User: What surface does the binder cover on this target, a colicin D immunity protein domain-containing protein from Pseudoramibacter?
Target: MNEFTDIVYDNLIAGKAWERCEKYIEDYNDLSLLFDELYESFITAANTIDSDIAPMAVEMIDEIFDQIDTEEVLTSAIDKYRILHPKQQ
Starting 77-residue minibinder: RRRWRRRRRRRRRESLLERLLDYVGDNEEAFRQIEDKMGRFREHFSETGDEDFDFFKDAFDKYRERFRELFERRRRQ

The two are predicted to dock like this:
């Protein structure tokens, strides 16, 4: 059981961020790039806070991302995309 | 096709939560100071304003809940 994977699924695939997932699939044919950008965005935000908090914030992000089953999320996103955009041939 | 695993760390060491719990021990003031820092980061993230990433505050909240749960469990031992 992985609560962090559920949170990501509920917000990226089943939530309002789905349009961003679609764009990455359509524009880059590689949804994993979105995950890379998400991670870098969080790390950037962590490094703009007080220096006594930033190291802890970075480690929190690393541990949360390590617990996300990204393959499961990416697979679910591609499956949903194919349902919404049936292609032939 | 290559599978990207950039967040794979050499993680045989104690997790952050274990290190934080060892640091605070049963000192409630130290615990609250760290819990407050976690909350300040969450607020900072919400203020920087990327709505697509706002959902991740739930993950930060879950992490903080886990920290509090473990702190309270250790104190009762």
């Amino acid at each position: 059981m992985n609560e962090f994977t559920d949170i990501v699924y509920d917000n990226l695939i089943a939530g309002k961020a789905w349009e961003r997932c679609e764009k990455y699939i359509e524009d880059y044919n590689d949804l994993s790039l979105l995950f890379d950008e998400l991670y870098e965005s969080f790390i950037t935000a962590a490094n703009t806070i007080d220096s006594d908090i930033a190291p802890m914030a970075v480690e929190m992000i690393d541990e949360i991302f390590d617990q996300i089953d990204t393959e499961e999320v990416l697979t679910s996103a591609i499956d949903k995309y194919r349902i919404l955009h049936p292609k032939q041939q | 096709r290559r599978r990207w695993r950039r967040r794979r760390r050499r993680r045989r060491r104690e997790s952050l939560l274990e290190r934080l719990l060892d640091y605070v021990g049963d000192n409630e003031e130290a615990f609250r100071q760290i819990e407050d820092k976690m909350g300040r980061f969450r607020e900072h993230f919400s203020e920087t304003g990327d709505e697509d990433f706002d959902f991740f505050k739930d993950a930060f909240d879950k992490y903080r809940e886990r920290f509090r749960e473990l702190f309270e469990r250790r104190r009762r031992q």

Reply: It covers a mostly helical face, where hydrophobic target residues such as Phe4, Phe42, Met60 and Ile64 lie among acidic ones such as Glu3, Glu59 and Glu63. Every structure and binding effect here is computed, not measured.

User: Determine whether changing the binder's Arg8 to Glu and Lys62 to Tyr retains, exceeds or falls short of the starting design's binding.

Reply: It is predicted to retain it. In helix 1, Arg8 only grazes the target's Asp66, and Glu finds no steady partner. In helix 4, Tyr62 keeps lysine's contacts with the target's Glu3 and Phe4 but loses Ile7. The start remains the working design.

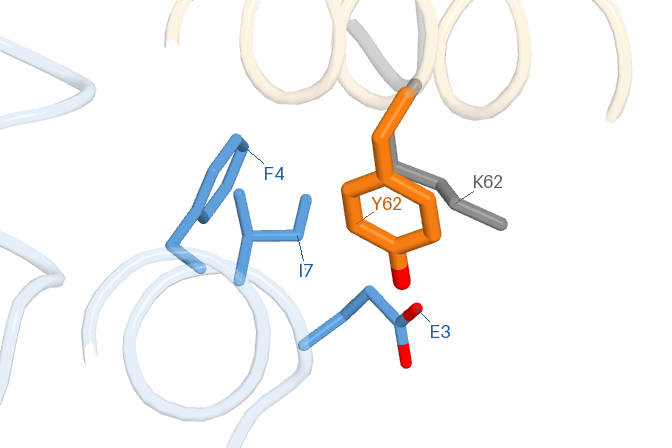
Lys62 to Tyr near Glu3, Phe4 and Ile7, with the old side chain gray, the new one orange and target residues blue. These views use one predicted model apiece and draw its polar contacts as dashes; the description keeps to bonds found in a majority of the models.

User: If we swap Phe41 to Ile and Phe45 to Leu, does the binder hold on any differently?

Reply: Yes, it is predicted to hold on better. Both sit in helix 3. Phe41 touches the target's Ala46, Ile49, Ala57 and Ile61, whereas Ile41 meets Ile53, Met56, Ala57 and Met60. Leu45 keeps the target's Phe42 and Ala45 and takes over Ala46 and Ile61. Smaller aliphatic groups may fit together better here, though neither substitution is tested alone. This becomes the working design.

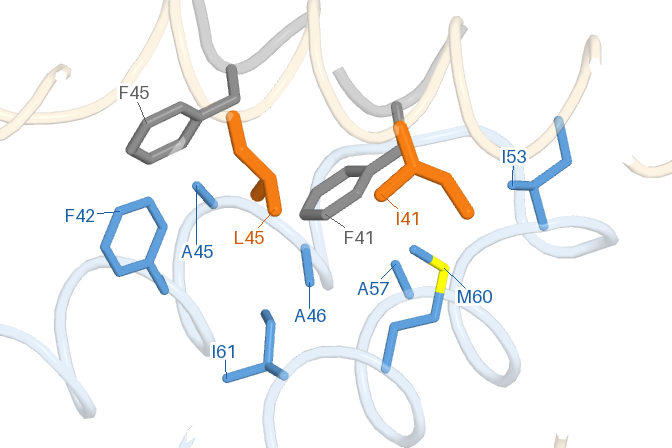
Phe41 to Ile and Phe45 to Leu near the target's Phe42, Ala57, Met60 and Ile61.

User: Do Met38 to His and Leu45 to His compromise recognition?

Reply: Yes, predicted recognition suffers. In helix 3, His38 keeps the target's Met60 but loses Met56. His45 gains a hydrogen bond to the backbone of the target's Phe42 but loses Ala45. Polar rings probably suit this greasy patch poorly, and both are dropped.

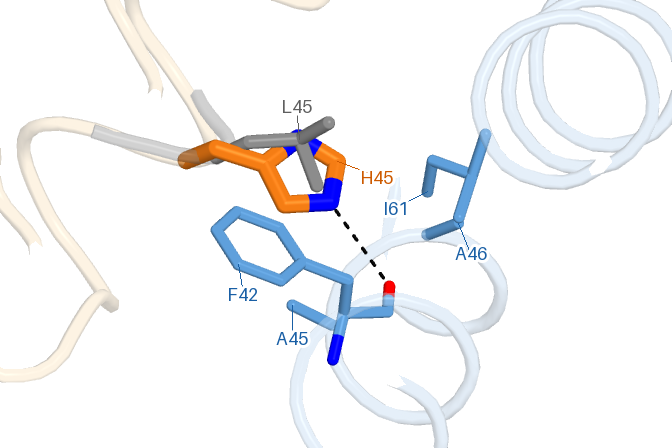
Leu45 to His near the target's Phe42, Ala45, Ala46 and Ile61.

User: How do Lys37 to Pro and Ile41 to Val compare with the working design?

Reply: Predicted binding falls far short, so neither is kept. Pro37 touches the target's Ala57 and Met60 as well as lysine's partner Met56, while Val41 trades all of isoleucine's partners for Ala46. Binder Leu16 and His44 lose hydrogen bonds too. Proline may distort helix 3 and shift the pose, but this pair cannot separate the causes.

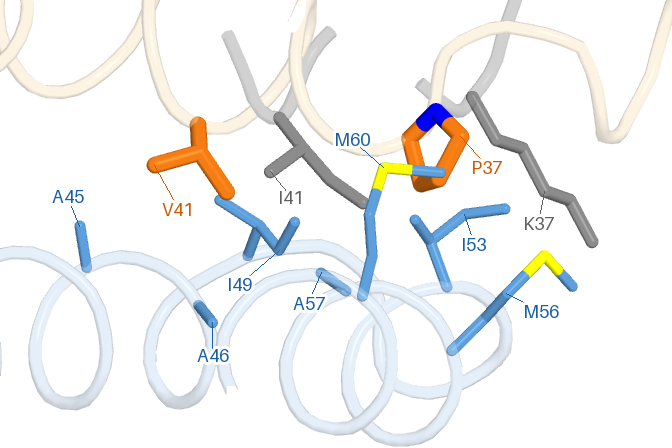
Ile41 to Val and Lys37 to Pro near the target's Ala46, Met56, Ala57 and Met60, with the old binder laid onto the new pose.

User: Does the grip change with Lys62 to Phe and Arg66 to Met?

Reply: Not really; the prediction is about the same. These helix 4 positions give up their salt bridges to the target's Glu3, but Phe62 still lies against Glu3, Phe4 and Ile7, and Met66 against Phe4. The charges seem dispensable, and the working design stands.

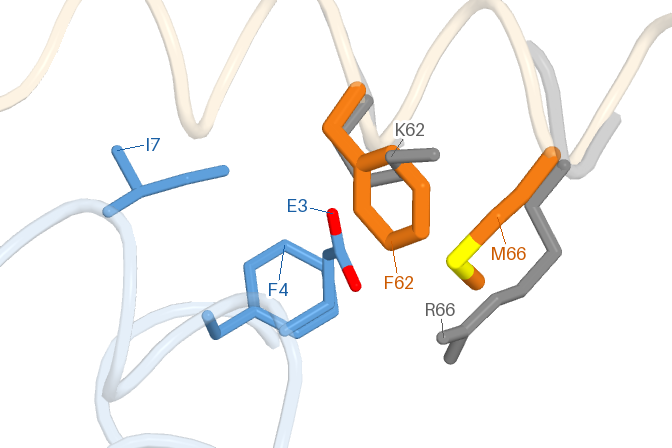
Lys62 to Phe and Arg66 to Met near the target's Glu3, Phe4 and Ile7.

User: Is recognition harmed by Phe55 to Leu and Tyr63 to Phe?

Reply: No, it is predicted to be unaffected. In helix 4, Leu55 loses the target's Val8, keeps Leu12 and gains Ala17 and Leu38. Phe63 loses Phe4 and the hydrogen bond to the target's Glu63, yet still rests against Met60, Glu63 and Ile64. The hydroxyl appears optional. Neither substitution is adopted.

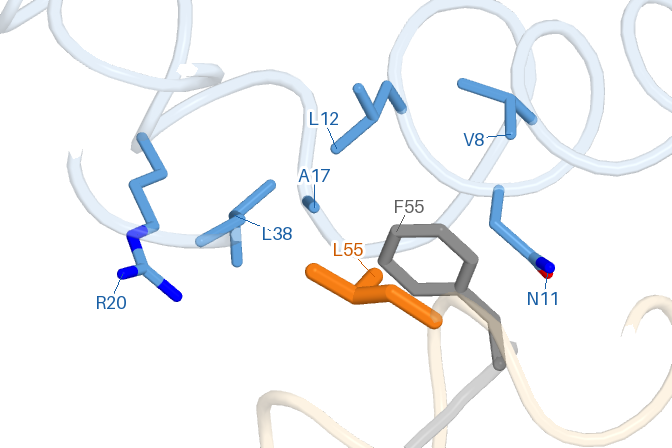
Phe55 to Leu near the target's Val8, Leu12, Ala17 and Leu38.

User: Determine where Trp4 to Asn with Ala59 to Met stands against the working design.

Reply: It retains the predicted binding, without being adopted. In helix 1, Asn4 loses tryptophan's contacts with the target's Asp36, Tyr39 and Thr70. In helix 4, Met59 fills space that alanine hardly reaches, meeting the target's Phe4, Ile7, Val8, Ile64 and Ile68, while binder Phe56 loses Val8 and Ile68. Gains and losses may cancel.

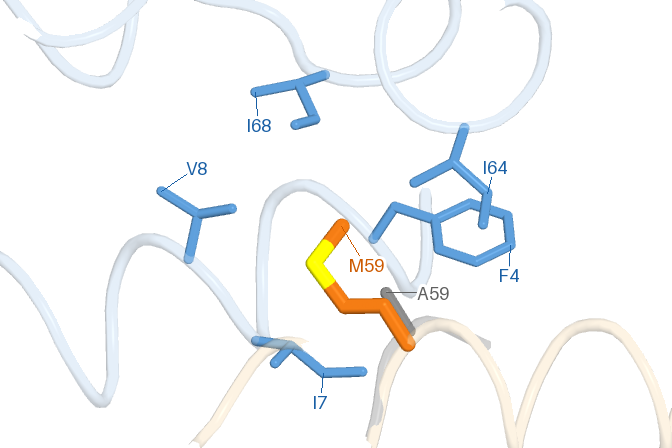
Ala59 to Met near the target's Phe4, Ile7, Val8, Ile64 and Ile68.

User: If we swap Arg8 to Tyr and Phe53 to Arg, is the hold any different?

Reply: Not really, by prediction. Tyr8 exchanges a salt bridge with the target's Asp66 for contact with Tyr39 and Asp62. In the loop before helix 4, Phe53 lies against the target's Leu12, Arg20, Leu34 and Leu38, whereas Arg53 meets Phe42 and hydrogen-bonds to Ser41. The new contacts may compensate, and the working design stays.

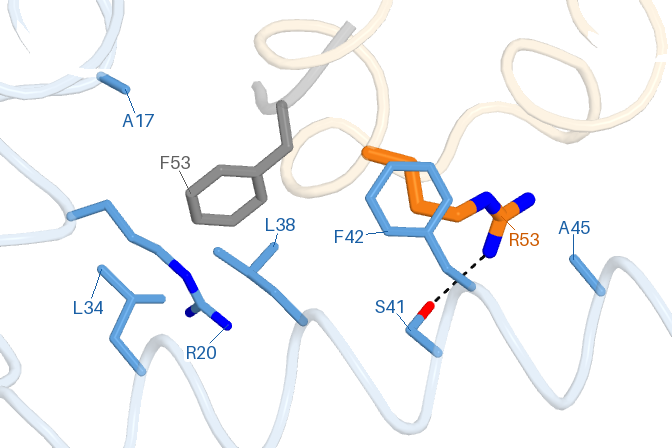
Phe53 to Arg near the target's Arg20, Leu34, Leu38, Ser41 and Phe42.

User: Do Arg3 to Asn and Trp4 to Arg compromise recognition?

Reply: No, predicted recognition is unaffected. Binder position 3 has no steady partner either way, and Arg4 loses the target's Asp36, Tyr39 and Thr70. This end of helix 1 seems to contribute little. Neither substitution is kept.

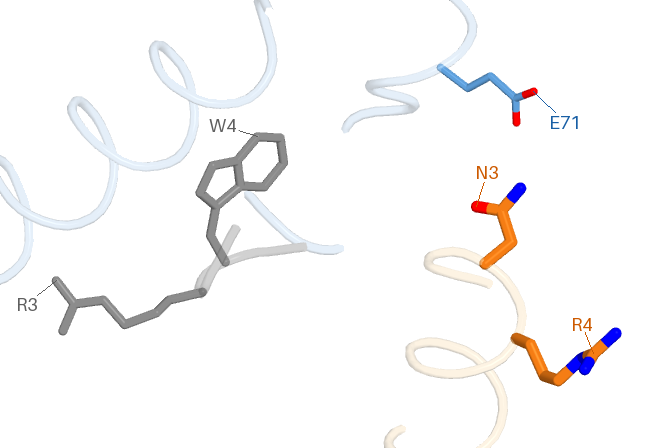
Trp4 to Arg and Arg3 to Asn with the target's Glu71, the old binder laid onto the new pose.

User: Do Arg2 to Gln and Arg8 to Leu retain, exceed or fall short of the working design's binding?

Reply: They are expected to retain it. Gln2, in the binder's opening loop, loses the target's Asp36, and Leu8 loses the salt bridge to Asp66. Neither finds another partner, again suggesting a peripheral role for this segment. The working design is unchanged.

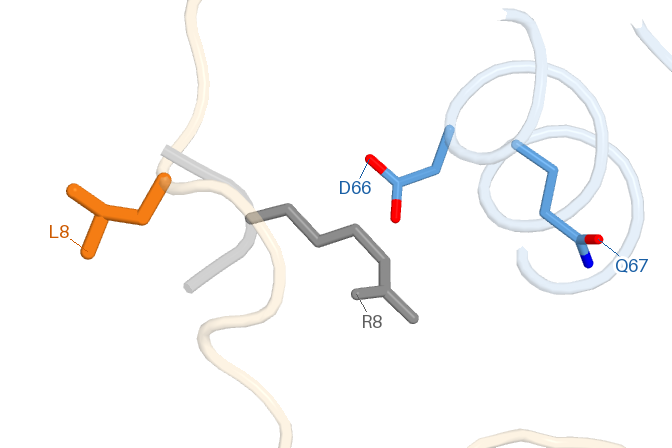
Arg8 to Leu near the target's Asp66 and Gln67.

User: Does the binder hold differently with Arg12 to Ser and Tyr63 to Ile?

Reply: Yes, it loses hold in the model, so both are dropped. Loop position 12 has no steady contact before or after. Ile63 keeps the target's Phe4, Met60 and Ile64 but loses Glu63 entirely, which phenylalanine still touched. Isoleucine's branching near the backbone may fit poorly, though Ser12 could also contribute.

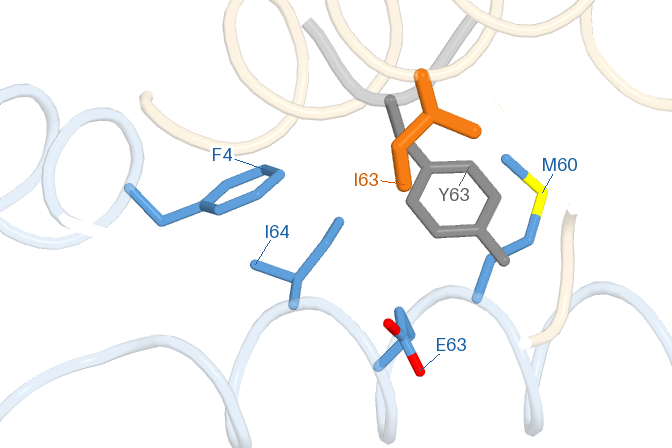
Tyr63 to Ile near the target's Phe4, Met60, Glu63 and Ile64.

User: Is recognition compromised by Arg19 to Ile and Arg40 to Lys?

Reply: Yes, it is predicted to be. In helix 2, Ile19 cannot form arginine's salt bridge to the target's Glu59. In helix 3, the shorter Lys40 stays positive yet loses both the bridge to Asp50 and contact with Ile53. Either loss could matter, so both arginines stay.

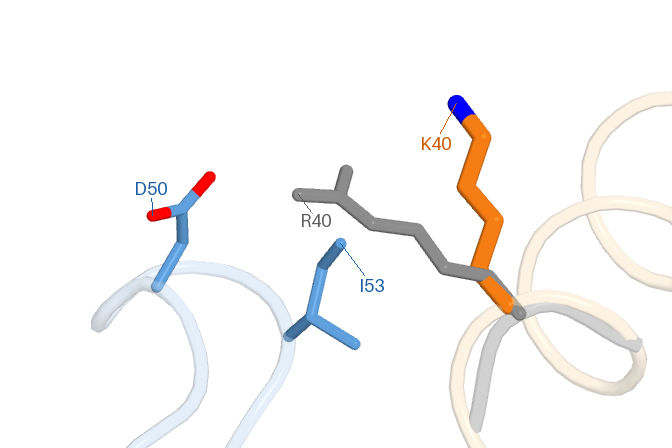
Arg40 to Lys near the target's Asp50 and Ile53.

User: Determine how Ser15 to Gln with Leu16 to Asp compares.

Reply: It falls short in predicted binding and is set aside. Loop position 15 only brushes the target's Glu63 either way. In helix 2, Leu16 lies against the target's Glu59 and Met60, with a backbone hydrogen bond to Glu63. Asp16 loses Met60 and that bond, and puts negative charge beside both glutamates, where repulsion is likely.

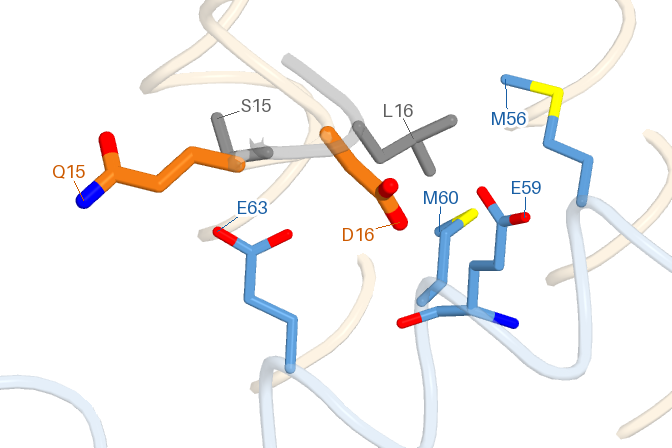
Leu16 to Asp and Ser15 to Gln near the target's Glu59, Met60 and Glu63.

User: If we swap Gly49 to Ser and Ala59 to Leu, does the hold change?

Reply: Yes, the modelled hold improves. In the loop after helix 3, Ser49 touches the target's Phe42, where glycine had no steady contact. Leu59 nestles among the target's Phe4, Ile7, Val8 and Ile64. Filling this hydrophobic pocket plausibly helps, but methionine filled it without a net gain, so leucine's shape or Ser49 may matter. This is the new working design.

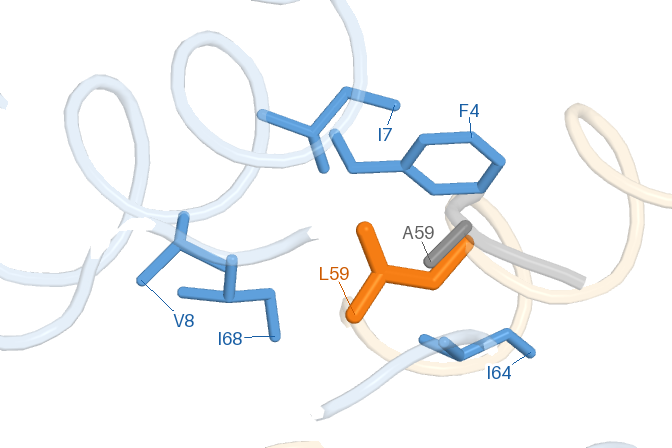
Ala59 to Leu near the target's Phe4, Ile7, Val8 and Ile64.

User: Do Arg8 to Lys and Leu59 to Phe compromise recognition?

Reply: Yes, according to the prediction, and both are dropped. Lys8 loses only a faint contact with the target's Asp66. Phe59 has the same partners as leucine, but binder Ile41 loses Met60, Ser49 loses Phe42 and Lys62 loses its bridge to Glu3. The ring may be too bulky, nudging the interface apart.

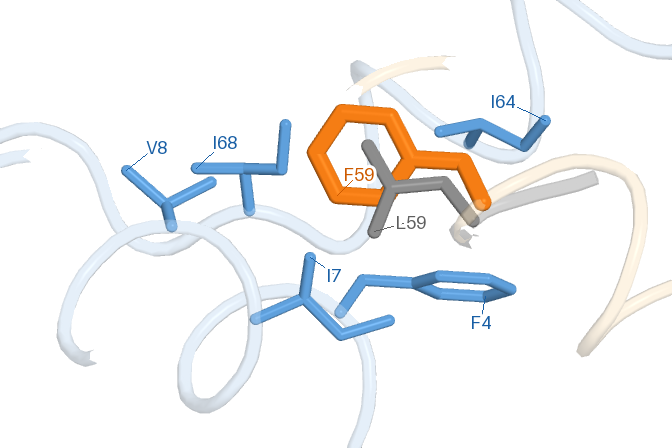
Leu59 to Phe near the target's Phe4, Ile7, Val8 and Ile64.

User: Determine whether Arg19 to Lys with Phe55 to Tyr matches the working design.

Reply: It retains the predicted binding. Lys19 preserves the salt bridge to the target's Glu59. Tyr55 keeps Asn11 and trades Val8 and Leu12 for Lys16, while binder Phe56 picks up both, perhaps compensating. The working design stands.

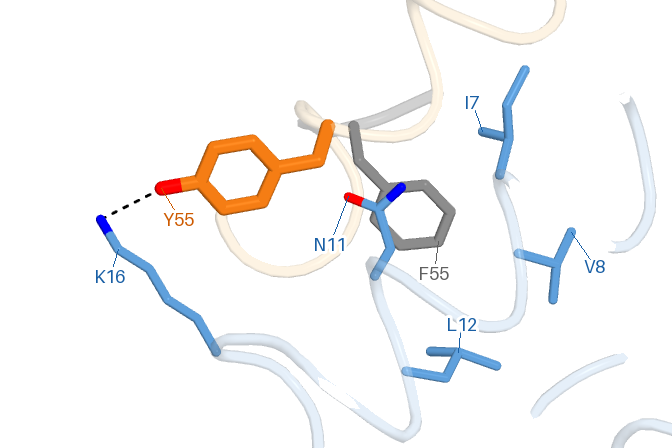
Phe55 to Tyr near the target's Val8, Asn11, Leu12 and Lys16.

User: With Arg3 to Lys and Leu17 to His, is the grip any different?

Reply: Not really; the computed grip is similar. Lys3 loses a glancing contact with the target's Asp36, and position 17 in helix 2 only skims Glu63 with either side chain. Both seem marginal, and neither is carried forward.

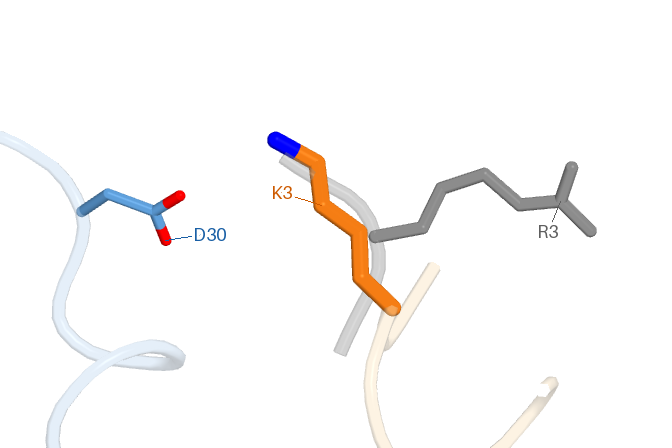
Arg3 to Lys with the target's Asp30.

User: Do Ile41 to Val and Tyr63 to Leu compromise recognition?

Reply: No, predicted recognition improves, and both are kept. Val41 retains the target's Met56, Ala57 and Met60, suggesting proline caused the earlier setback. Leu63 gives up the hydrogen bond to the target's Glu63 but lies against it, along with Phe4, Met60 and Ile64. Elsewhere, binder Arg40 gains a bridge to Asp52 and His44 loses its hydrogen bonds. Closer packing may outweigh those losses, but neither substitution can be credited alone.

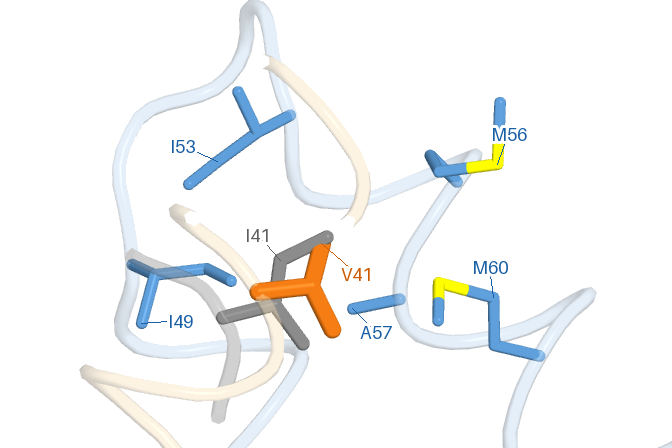
Ile41 to Val near the target's Met56, Ala57 and Met60.

User: Which design is best overall?

Reply: This last one, predicted to bind far better than the start, with a confidently modelled interface. It carries Phe41 to Val, Phe45 to Leu, Gly49 to Ser, Ala59 to Leu and Tyr63 to Leu.
Final sequence: RRRWRRRRRRRRRESLLERLLDYVGDNEEAFRQIEDKMGRVREHLSETSDEDFDFFKDLFDKLRERFRELFERRRRQ

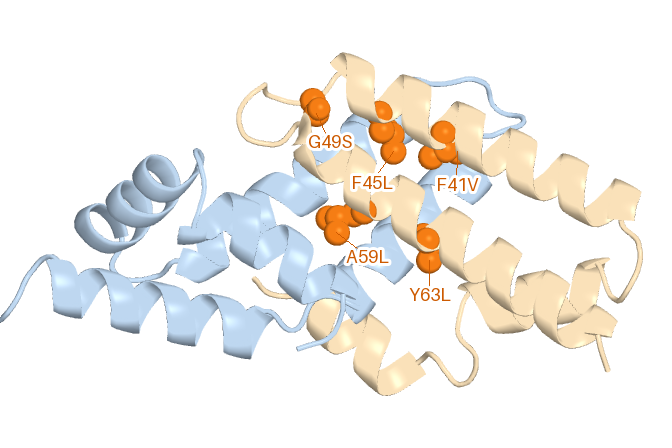
The final complex, with the target pale blue, the binder pale orange and side chains that differ from the start as orange spheres.

User: What does this target want from a binder?

Reply: The predictions favor modest aliphatic side chains on helices 3 and 4: Val or Ile at 41 against the target's Met56, Ala57 and Met60, Leu45 against Phe42 and Ile61, Leu59 among Phe4, Ile7, Val8 and Ile64, and Leu63 against Met60 and Glu63. Binder Phe56 and Phe60, never varied, complete this core, with Ser49 beside it.

Around the core, they favor keeping binder Leu16 and Met38 against Met60, a positive residue at 19 for Glu59, and Arg40 near Asp50. Helix 1 and positions 55 and 62 appear tolerant.

Since substitutions come in pairs, the warnings are inferences: avoid proline within helix 3, histidine at 38 and 45, Phe at 59, Ile at 63, and negative charge beside the target's Glu59 and Glu63.